Redesigning an antibody against a bacterial secondary thiamine-phosphate synthase enzyme

The target was a bacterial secondary thiamine-phosphate synthase enzyme: MQILEIRTTQREELKDITHLISQEIKKQNWQDGILTIFSPHTTGGITINEGADPSVAQDIIKTLKRVIPLNWDYSHLEGNSDAHIKTSLIGSSEQVIVSNGKIMLGTWQKIFFAEFDGPRNRKVWLQFIKN

The starting antibody Fv, with heavy (H:) and light (L:) chains each numbered sequentially, was: VH: EVQLVESGGGLVQPGGSLRLSCAASGFTFSSYDMNWVRQAPGKGLEWVSWILRVLNKTYYADSVKGRFTISRDNAKNSLSLQMNSLRDEDTAVYYCARVGREDDPYGLDVWGQGTTVTVSS VL: DIQMTQSPSSVSASVGDRVTITCRASQGIGLLLAWYQQKPGKAPKFLIYAASNLASGVPSRFSGSGSGTDFTLTISSLQPEDFATYYCLQLYKVPLTFGGGTKVEIK

A model of the two together, with the target as the first chain:
């Protein structure tokens, strides 16, 4: 298992981590298999969506803020229930196909760390399963 | 190095006021909830107040509600406790403390050295 | 409010002894209990979080256990630097409440 160190700069953001994952694939010489990308956090998740037009990520964050507001009648003492709910909805992991040393993504797809309670230093766990 | 340094303690008469300050360094202050905790001479620890990092929502112990006000200035990395209508029972060492995040060690993980408040006629 | 009943209030022990301190909550608090060590004239030191996890730099002779209402701090082999007062803290609901403390003294 490999660990990426991620630094986020906003309370809520989709941070493109595709390049960091590609670098690790090269470093580890992972050629063909399945890569699991896991967030070990309860307030940050993993999602694959469009990275070509930044307005898509902006609309995702803006819409999640509206639907799951920070200020609501939550019980959680830390006041970050919105982040926990958003993490549950986005999910904690993704799987990607690695072929010939490359991440197999559609033309517009990027792999994002979805931060909901930043800014923070975050970890992303990578586990490769060879064909 | 993560550090909290309290100041503003002193001698005051009953009914008086004091403002305590806590200077934070070595971490992103705006990302953490903060607490005040006090300890009367020879006594145990007593929680006083909690301020969230978001919404500036605040909580107080019943013994200080209406008299004490917790506040923060994220631009100056400072936490404050305004104490009004002080009583003999408010005599204590006052600590500021950082609240660890839920994904990391959760608790009052960093404490200042404390500042002494003495309420005496 | 959640009452935290800590016992014993004091214990006399020798270096090398096993020391057990208990903390009982008046209602269930899940795993949201921390332990602190305090020496005279000093701020409390963070020992244990979530009932059983050691804070950074805490020696392995310290351990915590329990959930719900009944919690235990154990020092497996007491060292000279462990003579101090120990407090539990519940972080489940405001007001946060500490136990009354347990003073560990040299026999």
């Amino acid at each position: 298992m490999q660990i990426l160190e991620i630094r986020t700069t906003q309370r809520e953001e989709l941070k493109d981590i595709t390049h960091l994952i590609s670098q690790e694939i090269k470093k580890q010489n992972w050629q063909d298999g399945i890569l699991t990308i896991f967030s070990p956090h309860t307030t940050g998740g993993i999602t694959i969506n469009e990275g070509a037009d930044p307005s898509v990520a902006q609309d995702i964050i803006k819409t999640l803020k509206r639907v799951i507001p920070l200020n609501w009648d939550y019980s959680h003492l830390e006041g970050n229930s919105d982040a926990h709910i958003k993490t549950s909805l986005i999910g904690s992991s993704e799987q990607v196909i690695v072929s010939n040393g490359k991440i197999m993504l559609g033309t517009w797809q990027k792999i994002f760390f979805a931060e909901f309670d930043g800014p923070r230093n975050r970890k992303v766990w990578l586990q490769f399963i060879k064909n | 190095e993560v550090q909290l340094v309290e100041s503003g303690g002193g001698l005051v008469q009953p009914g008086g006021s004091l403002r305590l300050s806590c200077a934070a360094s070595g971490f992103t202050f705006s990302s953490y909830d903060m607490n005040w905790v006090r300890q009367a001479p020879g006594k145990g620890l007593e929680w006083v107040s909690w301020i969230l990092r978001v919404l500036n929502k605040t909580y107080y112990a019943d013994s200080v509600k209406g008299r004490f006000t917790i506040s923060r200035d994220n631009a100056k990395n400072s936490l404050s406790l305004q104490m009004n209508s002080l009583r003999d029972e408010d005599t204590a060492v006052y600590y500021c403390a950082r609240v660890g995040r839920e994904d990391d060690p959760y608790g009052l993980d960093v404490w200042g050295q404390g500042t002494t408040v003495t309420v005496s006629s | 409010d959640i009452q935290m009943t800590q016992s014993p209030s004091s214990v006399s022990a020798s270096v090398g002894d096993r020391v057990t301190i208990t903390c009982r909550a008046s209602q269930g608090i899940g795993l949201l209990l921390a332990w602190y060590q305090q020496k005279p004239g000093k701020a409390p030191k963070f020992l244990i979080y979530a009932a059983s996890n050691l804070a950074s730099g805490v020696p392995s002779r310290f351990s915590g256990s329990g959930s719900g209402t009944d919690f235990t701090l154990t020092i497996s082999s007491l060292q000279p630097e462990d003579f101090a007062t120990y407090y539990c803290l519940q972080l489940y609901k405001v007001p946060l409440t500490f136990g009354g403390g347990t003073k560990v003294e040299i026999k």

All the structures and binding changes described here were predicted by a computational model, not observed.

The first variant carried H:R101Y, in CDR-H3. H:Arg101 formed a salt bridge and a backbone hydrogen bond with the target's Asp117, and lay against target Arg120 despite their like charges. With this substitution, the antibody was predicted to bind worse. The model could not place the variant reliably, but the loss of a positive partner for Asp117 was a plausible cause. The starting design remained the parent sequence, the best so far and the base for the next substitution.

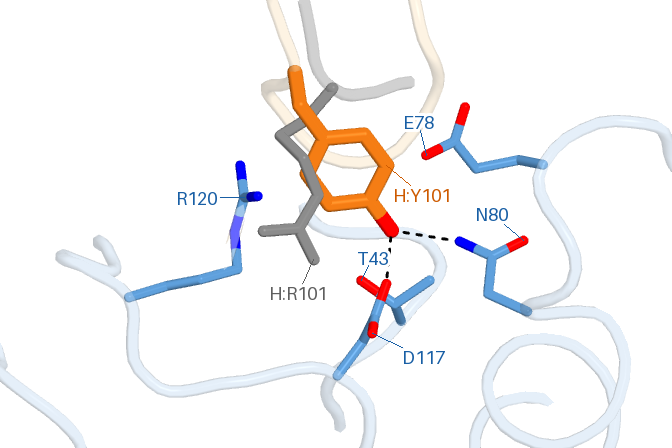
H:R101Y, with the old side chain in gray, the new one in orange, and target residues including Asp117 and Arg120 in blue. The close-ups each come from a single predicted structure, whose polar contacts are dashed; the text goes by what most predictions agree on, which may be fewer bonds.

Next came L:L96F, in CDR-L3, where the leucine only grazed target Leu77. This variant's engagement with the target likely faded. No dependable pose emerged, so crowding by the larger ring was only a guess.

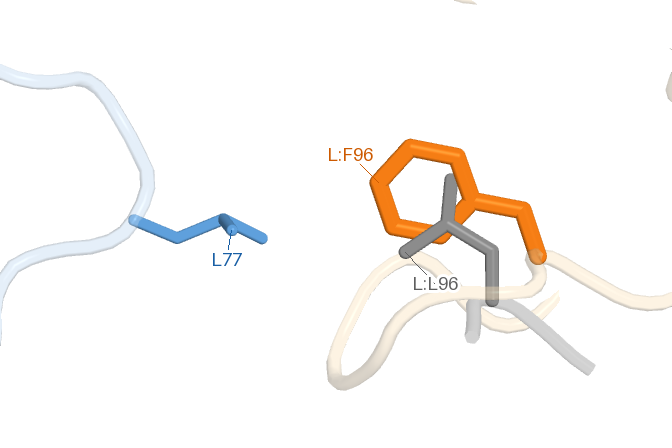
L:L96F beside target Leu77.

H:S31N and L:V94A were then made together. H:Ser31, in CDR-H1, hydrogen-bonded to the backbone of target Pro119, while L:Val94, in CDR-L3, rested against target Leu77. This antibody was predicted to outbind the parent sequence, and both substitutions were carried forward. The asparagine kept the hydrogen bond and also packed against Pro119, whereas the alanine hardly reached Leu77. The added packing may have outweighed that loss, but neither substitution was tested alone.

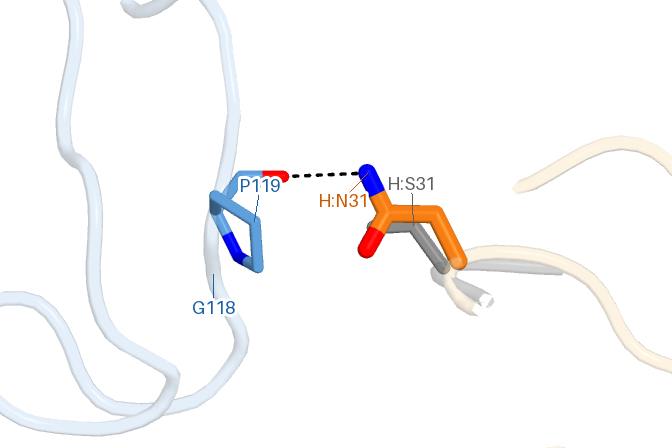
H:S31N beside target Gly118 and Pro119.

Another pair combined H:N31H with H:R101Q, replacing the asparagine on target Pro119 and the arginine paired with target Asp117. Swapping these in gave a far weaker predicted binder. Its pose was uncertain, and the blame could not be divided, although the result fitted a need for positive charge near Asp117.

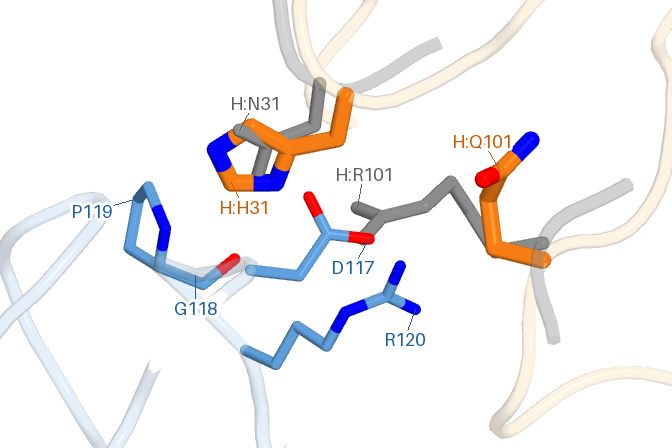
H:R101Q and H:N31H with target residues Asp117 through Arg120.

In CDR-H2, H:L52R replaced a leucine that leaned on target Glu78. With arginine there, the antibody was expected to bind worse. You might have anticipated a salt bridge, but the model settled on no reliable arrangement. Perhaps the site suited a compact nonpolar side chain better than a long charged one.

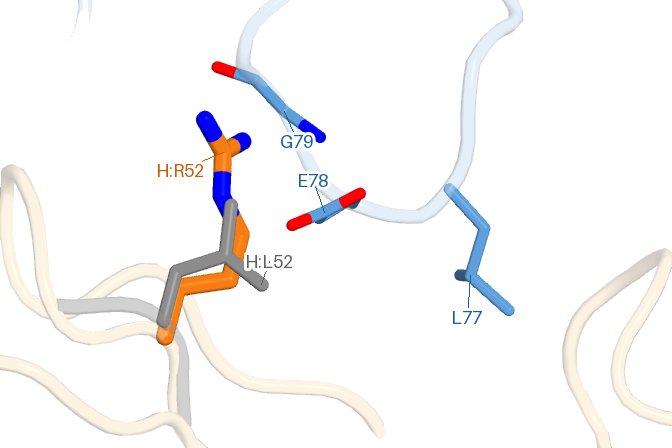
H:L52R near target Leu77, Glu78 and Gly79.

In the same loop, H:V54L lengthened a side chain touching target Arg11 and Leu70. Engagement with the target likely intensified, and this variant became the parent sequence. Leucine kept both contacts and also reached target Asn80, suggesting that its extra carbon filled space that valine had left open.

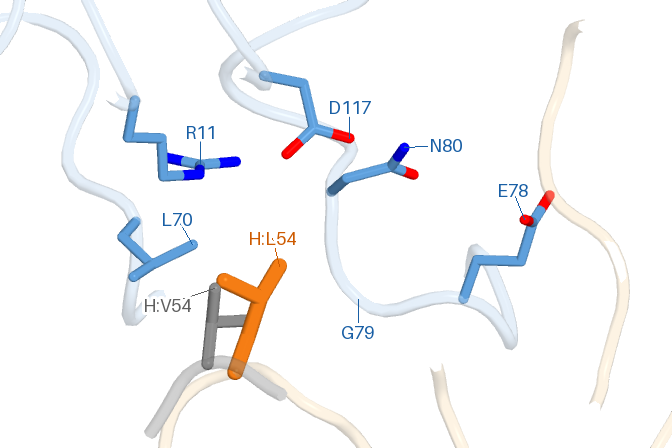
H:V54L among target residues including Arg11, Leu70 and Asn80.

Back in CDR-H3, H:D103Y replaced an aspartate that, at this stage, hydrogen-bonded to target His41 and formed a salt bridge with target Arg120. The variant underperformed the parent sequence in predicted binding. Tyrosine lay against target His41 and Lys123, while neighbouring H:Glu102 lost a hydrogen bond to target Thr42 and came to rest on Arg120. The new packing apparently did not repay the lost polar contacts.

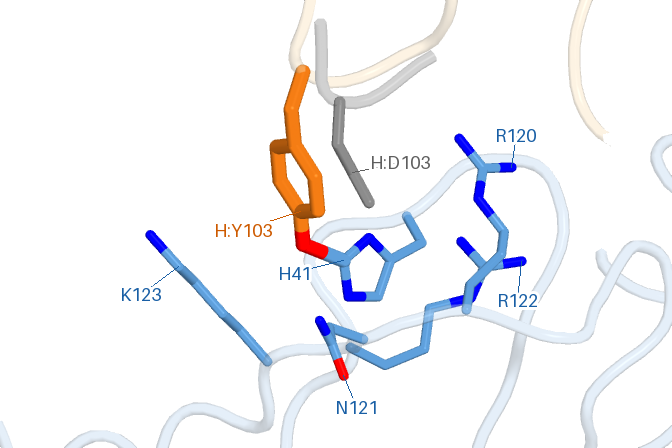
H:D103Y with target His41, Arg120 and Lys123.

H:R101L and H:D103G together replaced the arginine paired with target Asp117 and the aspartate contacting target His41 and Arg120. With both swapped in, the antibody ended up a weaker binder in the model. Leucine retained only the packing against Arg120, glycine made no lasting contact, and H:Arg53 now sat near the like-charged Arg120. Losing the salt bridges probably mattered, though the separate costs were unknown.

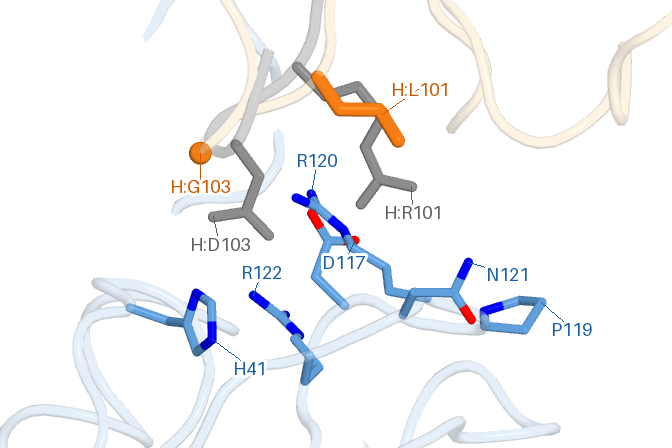
H:R101L and H:D103G with target His41, Asp117 and Arg120.

Then came H:R53K, in CDR-H2. The arginine formed a salt bridge with target Asp117, close to the positive charge of target Arg11. Once it became lysine, the antibody was predicted to bind far worse. Lysine kept the salt bridge but lay near target Arg120 instead. Arginine's broad, flat charged group may have fitted better between these positive neighbours, although the contacts did not fully explain so large a loss.

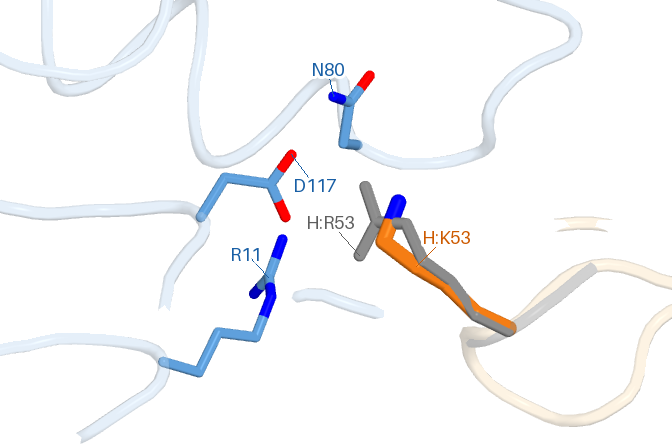
H:R53K with target Arg11, Asn80 and Asp117.

H:P105E changed a CDR-H3 proline that had no consistent contact with the target. This variant's engagement likely strengthened, and the substitution joined the parent sequence. The glutamate made no stable contact either, but other residues shifted. H:Tyr59 gained a hydrogen bond to the backbone of target Leu77, and H:Arg101 gained a backbone hydrogen bond with target Arg120. H:Glu102 traded its bond to target Thr42 for one to the backbone of target Asn121. The effect seemed indirect, perhaps because removing proline's rigid ring let the loop settle differently.

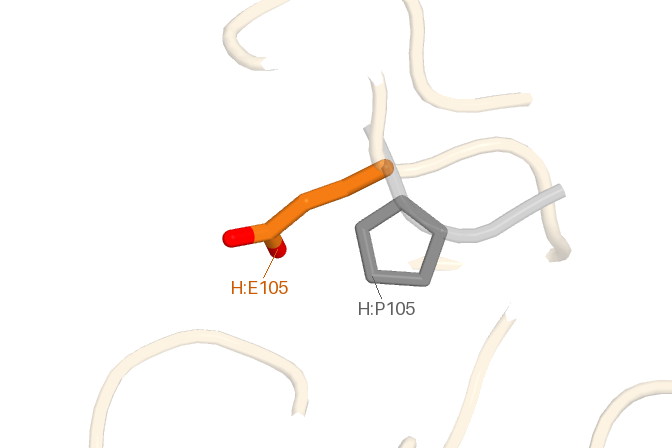
H:P105E, with no target residue close enough to be drawn.

Next door, H:Y106W enlarged an aromatic side chain that rested on target Glu78. The antibody with tryptophan was computed to underperform the parent sequence. The new ring only brushed target Leu77 and Glu78, and H:Tyr59 lost its hydrogen bond to Leu77, though H:Arg53 gained a salt bridge with Glu78. Tyrosine's shape probably fitted this surface better.

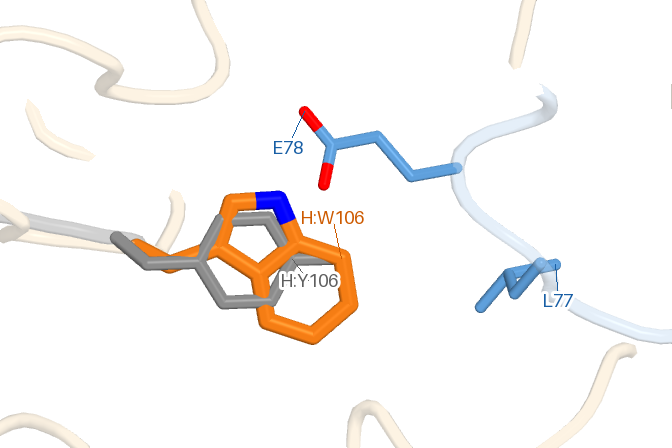
H:Y106W beside target Leu77 and Glu78.

H:D104I replaced a CDR-H3 aspartate that by now had no persistent target contact. Swapping in isoleucine left a weaker predicted binder. It just skimmed target Arg120, the hydrogen bonds gained with H:P105E disappeared, and H:Glu102 approached the like-charged target Glu78. The aspartate may therefore have helped to hold the loop's shape.

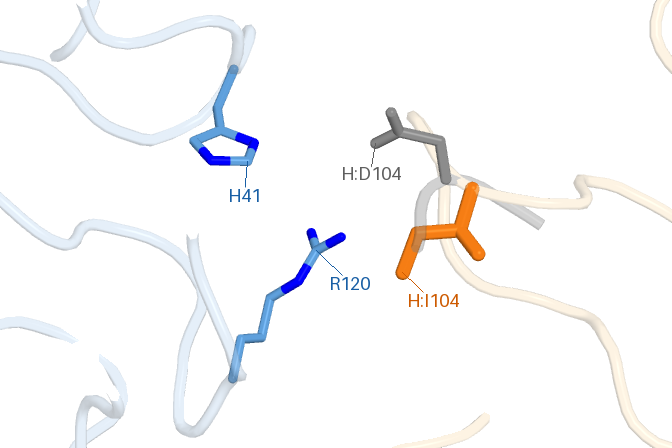
H:D104I with target His41 and Arg120.

H:E102K reversed the charge of a CDR-H3 residue that touched target Asn121 and hydrogen-bonded to its backbone. With this change, the antibody was predicted to bind worse. Lysine formed a salt bridge with target Glu78, H:Asp103 engaged target His41 and Arg122, and H:Asn31 regained packing against target Pro119. However, the Asn121 contacts were lost, along with the hydrogen bonds from H:Tyr59 to target Leu77 and from H:Arg101 to target Arg120. The new charge pairs seemingly could not compensate.

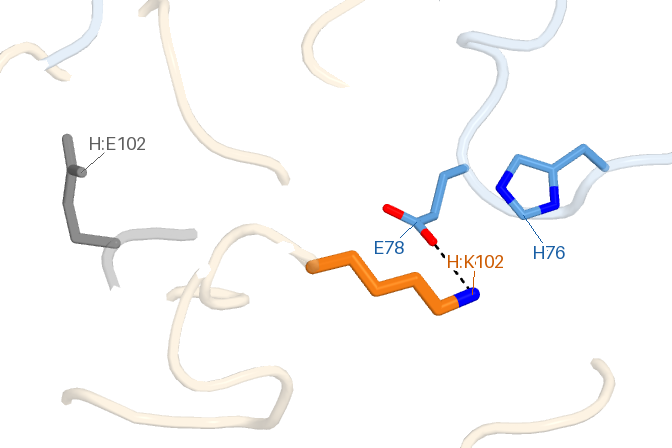
H:E102K near target His76 and Glu78, with the old binder laid onto the new pose.

H:Y106E returned to the tyrosine lying against target Glu78. This variant's engagement likely weakened. The ring's packing gave way to a negative charge beside Glu78, although H:Asn31 picked up packing against target Pro119. As with tryptophan, losing tyrosine's fit probably hurt, here compounded by repulsion.

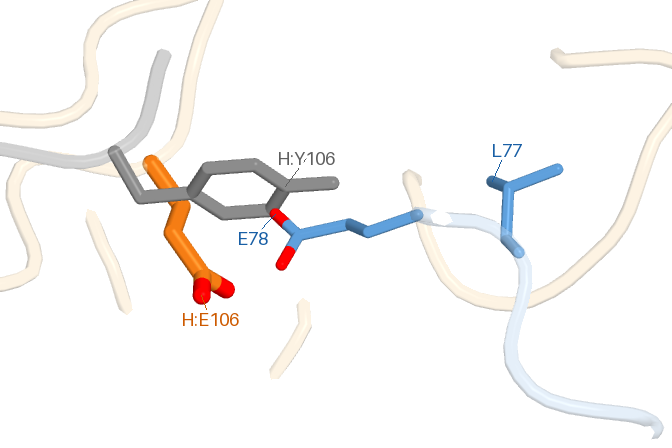
H:Y106E beside target Leu77 and Glu78.

The best design thus carried H:S31N, H:V54L, H:P105E and L:V94A. It was predicted to bind far better than the starting antibody, with moderate confidence in its modelled interface.

Its sequence was: VH: EVQLVESGGGLVQPGGSLRLSCAASGFTFSNYDMNWVRQAPGKGLEWVSWILRLLNKTYYADSVKGRFTISRDNAKNSLSLQMNSLRDEDTAVYYCARVGREDDEYGLDVWGQGTTVTVSS VL: DIQMTQSPSSVSASVGDRVTITCRASQGIGLLLAWYQQKPGKAPKFLIYAASNLASGVPSRFSGSGSGTDFTLTISSLQPEDFATYYCLQLYKAPLTFGGGTKVEIK

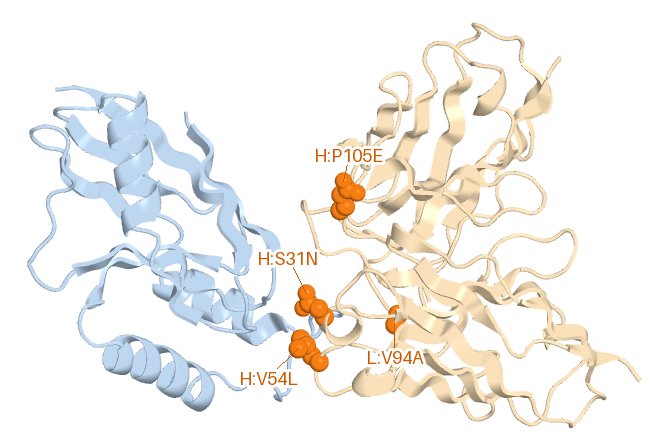
The final complex, with the target in pale blue, the binder in pale orange, and side chains that differ from the start as orange spheres.

So what did this target want? The predictions favored arginines at H:53 and H:101 facing target Asp117, and leucine at H:54 reaching target Arg11, Leu70 and Asn80. Against target Glu78 they preferred uncharged packing from H:Leu52 and H:Tyr106. H:Glu102 and H:Asn31 supplied hydrogen bonds to the target's backbone, though the asparagine's benefit was never isolated. H:Trp50 and H:Tyr59 covered target Leu77, and H:Leu55 met target Leu70 and Asn71, but these positions were never varied.

Within CDR-H3, the predictions favored glutamate over proline at H:105 and keeping the aspartates at H:103 and H:104, even though none held a steady target contact in the final model. They argued against larger rings at L:96 and H:106, against new charges beside target Glu78, and strongly against treating lysine as a stand-in for H:Arg53.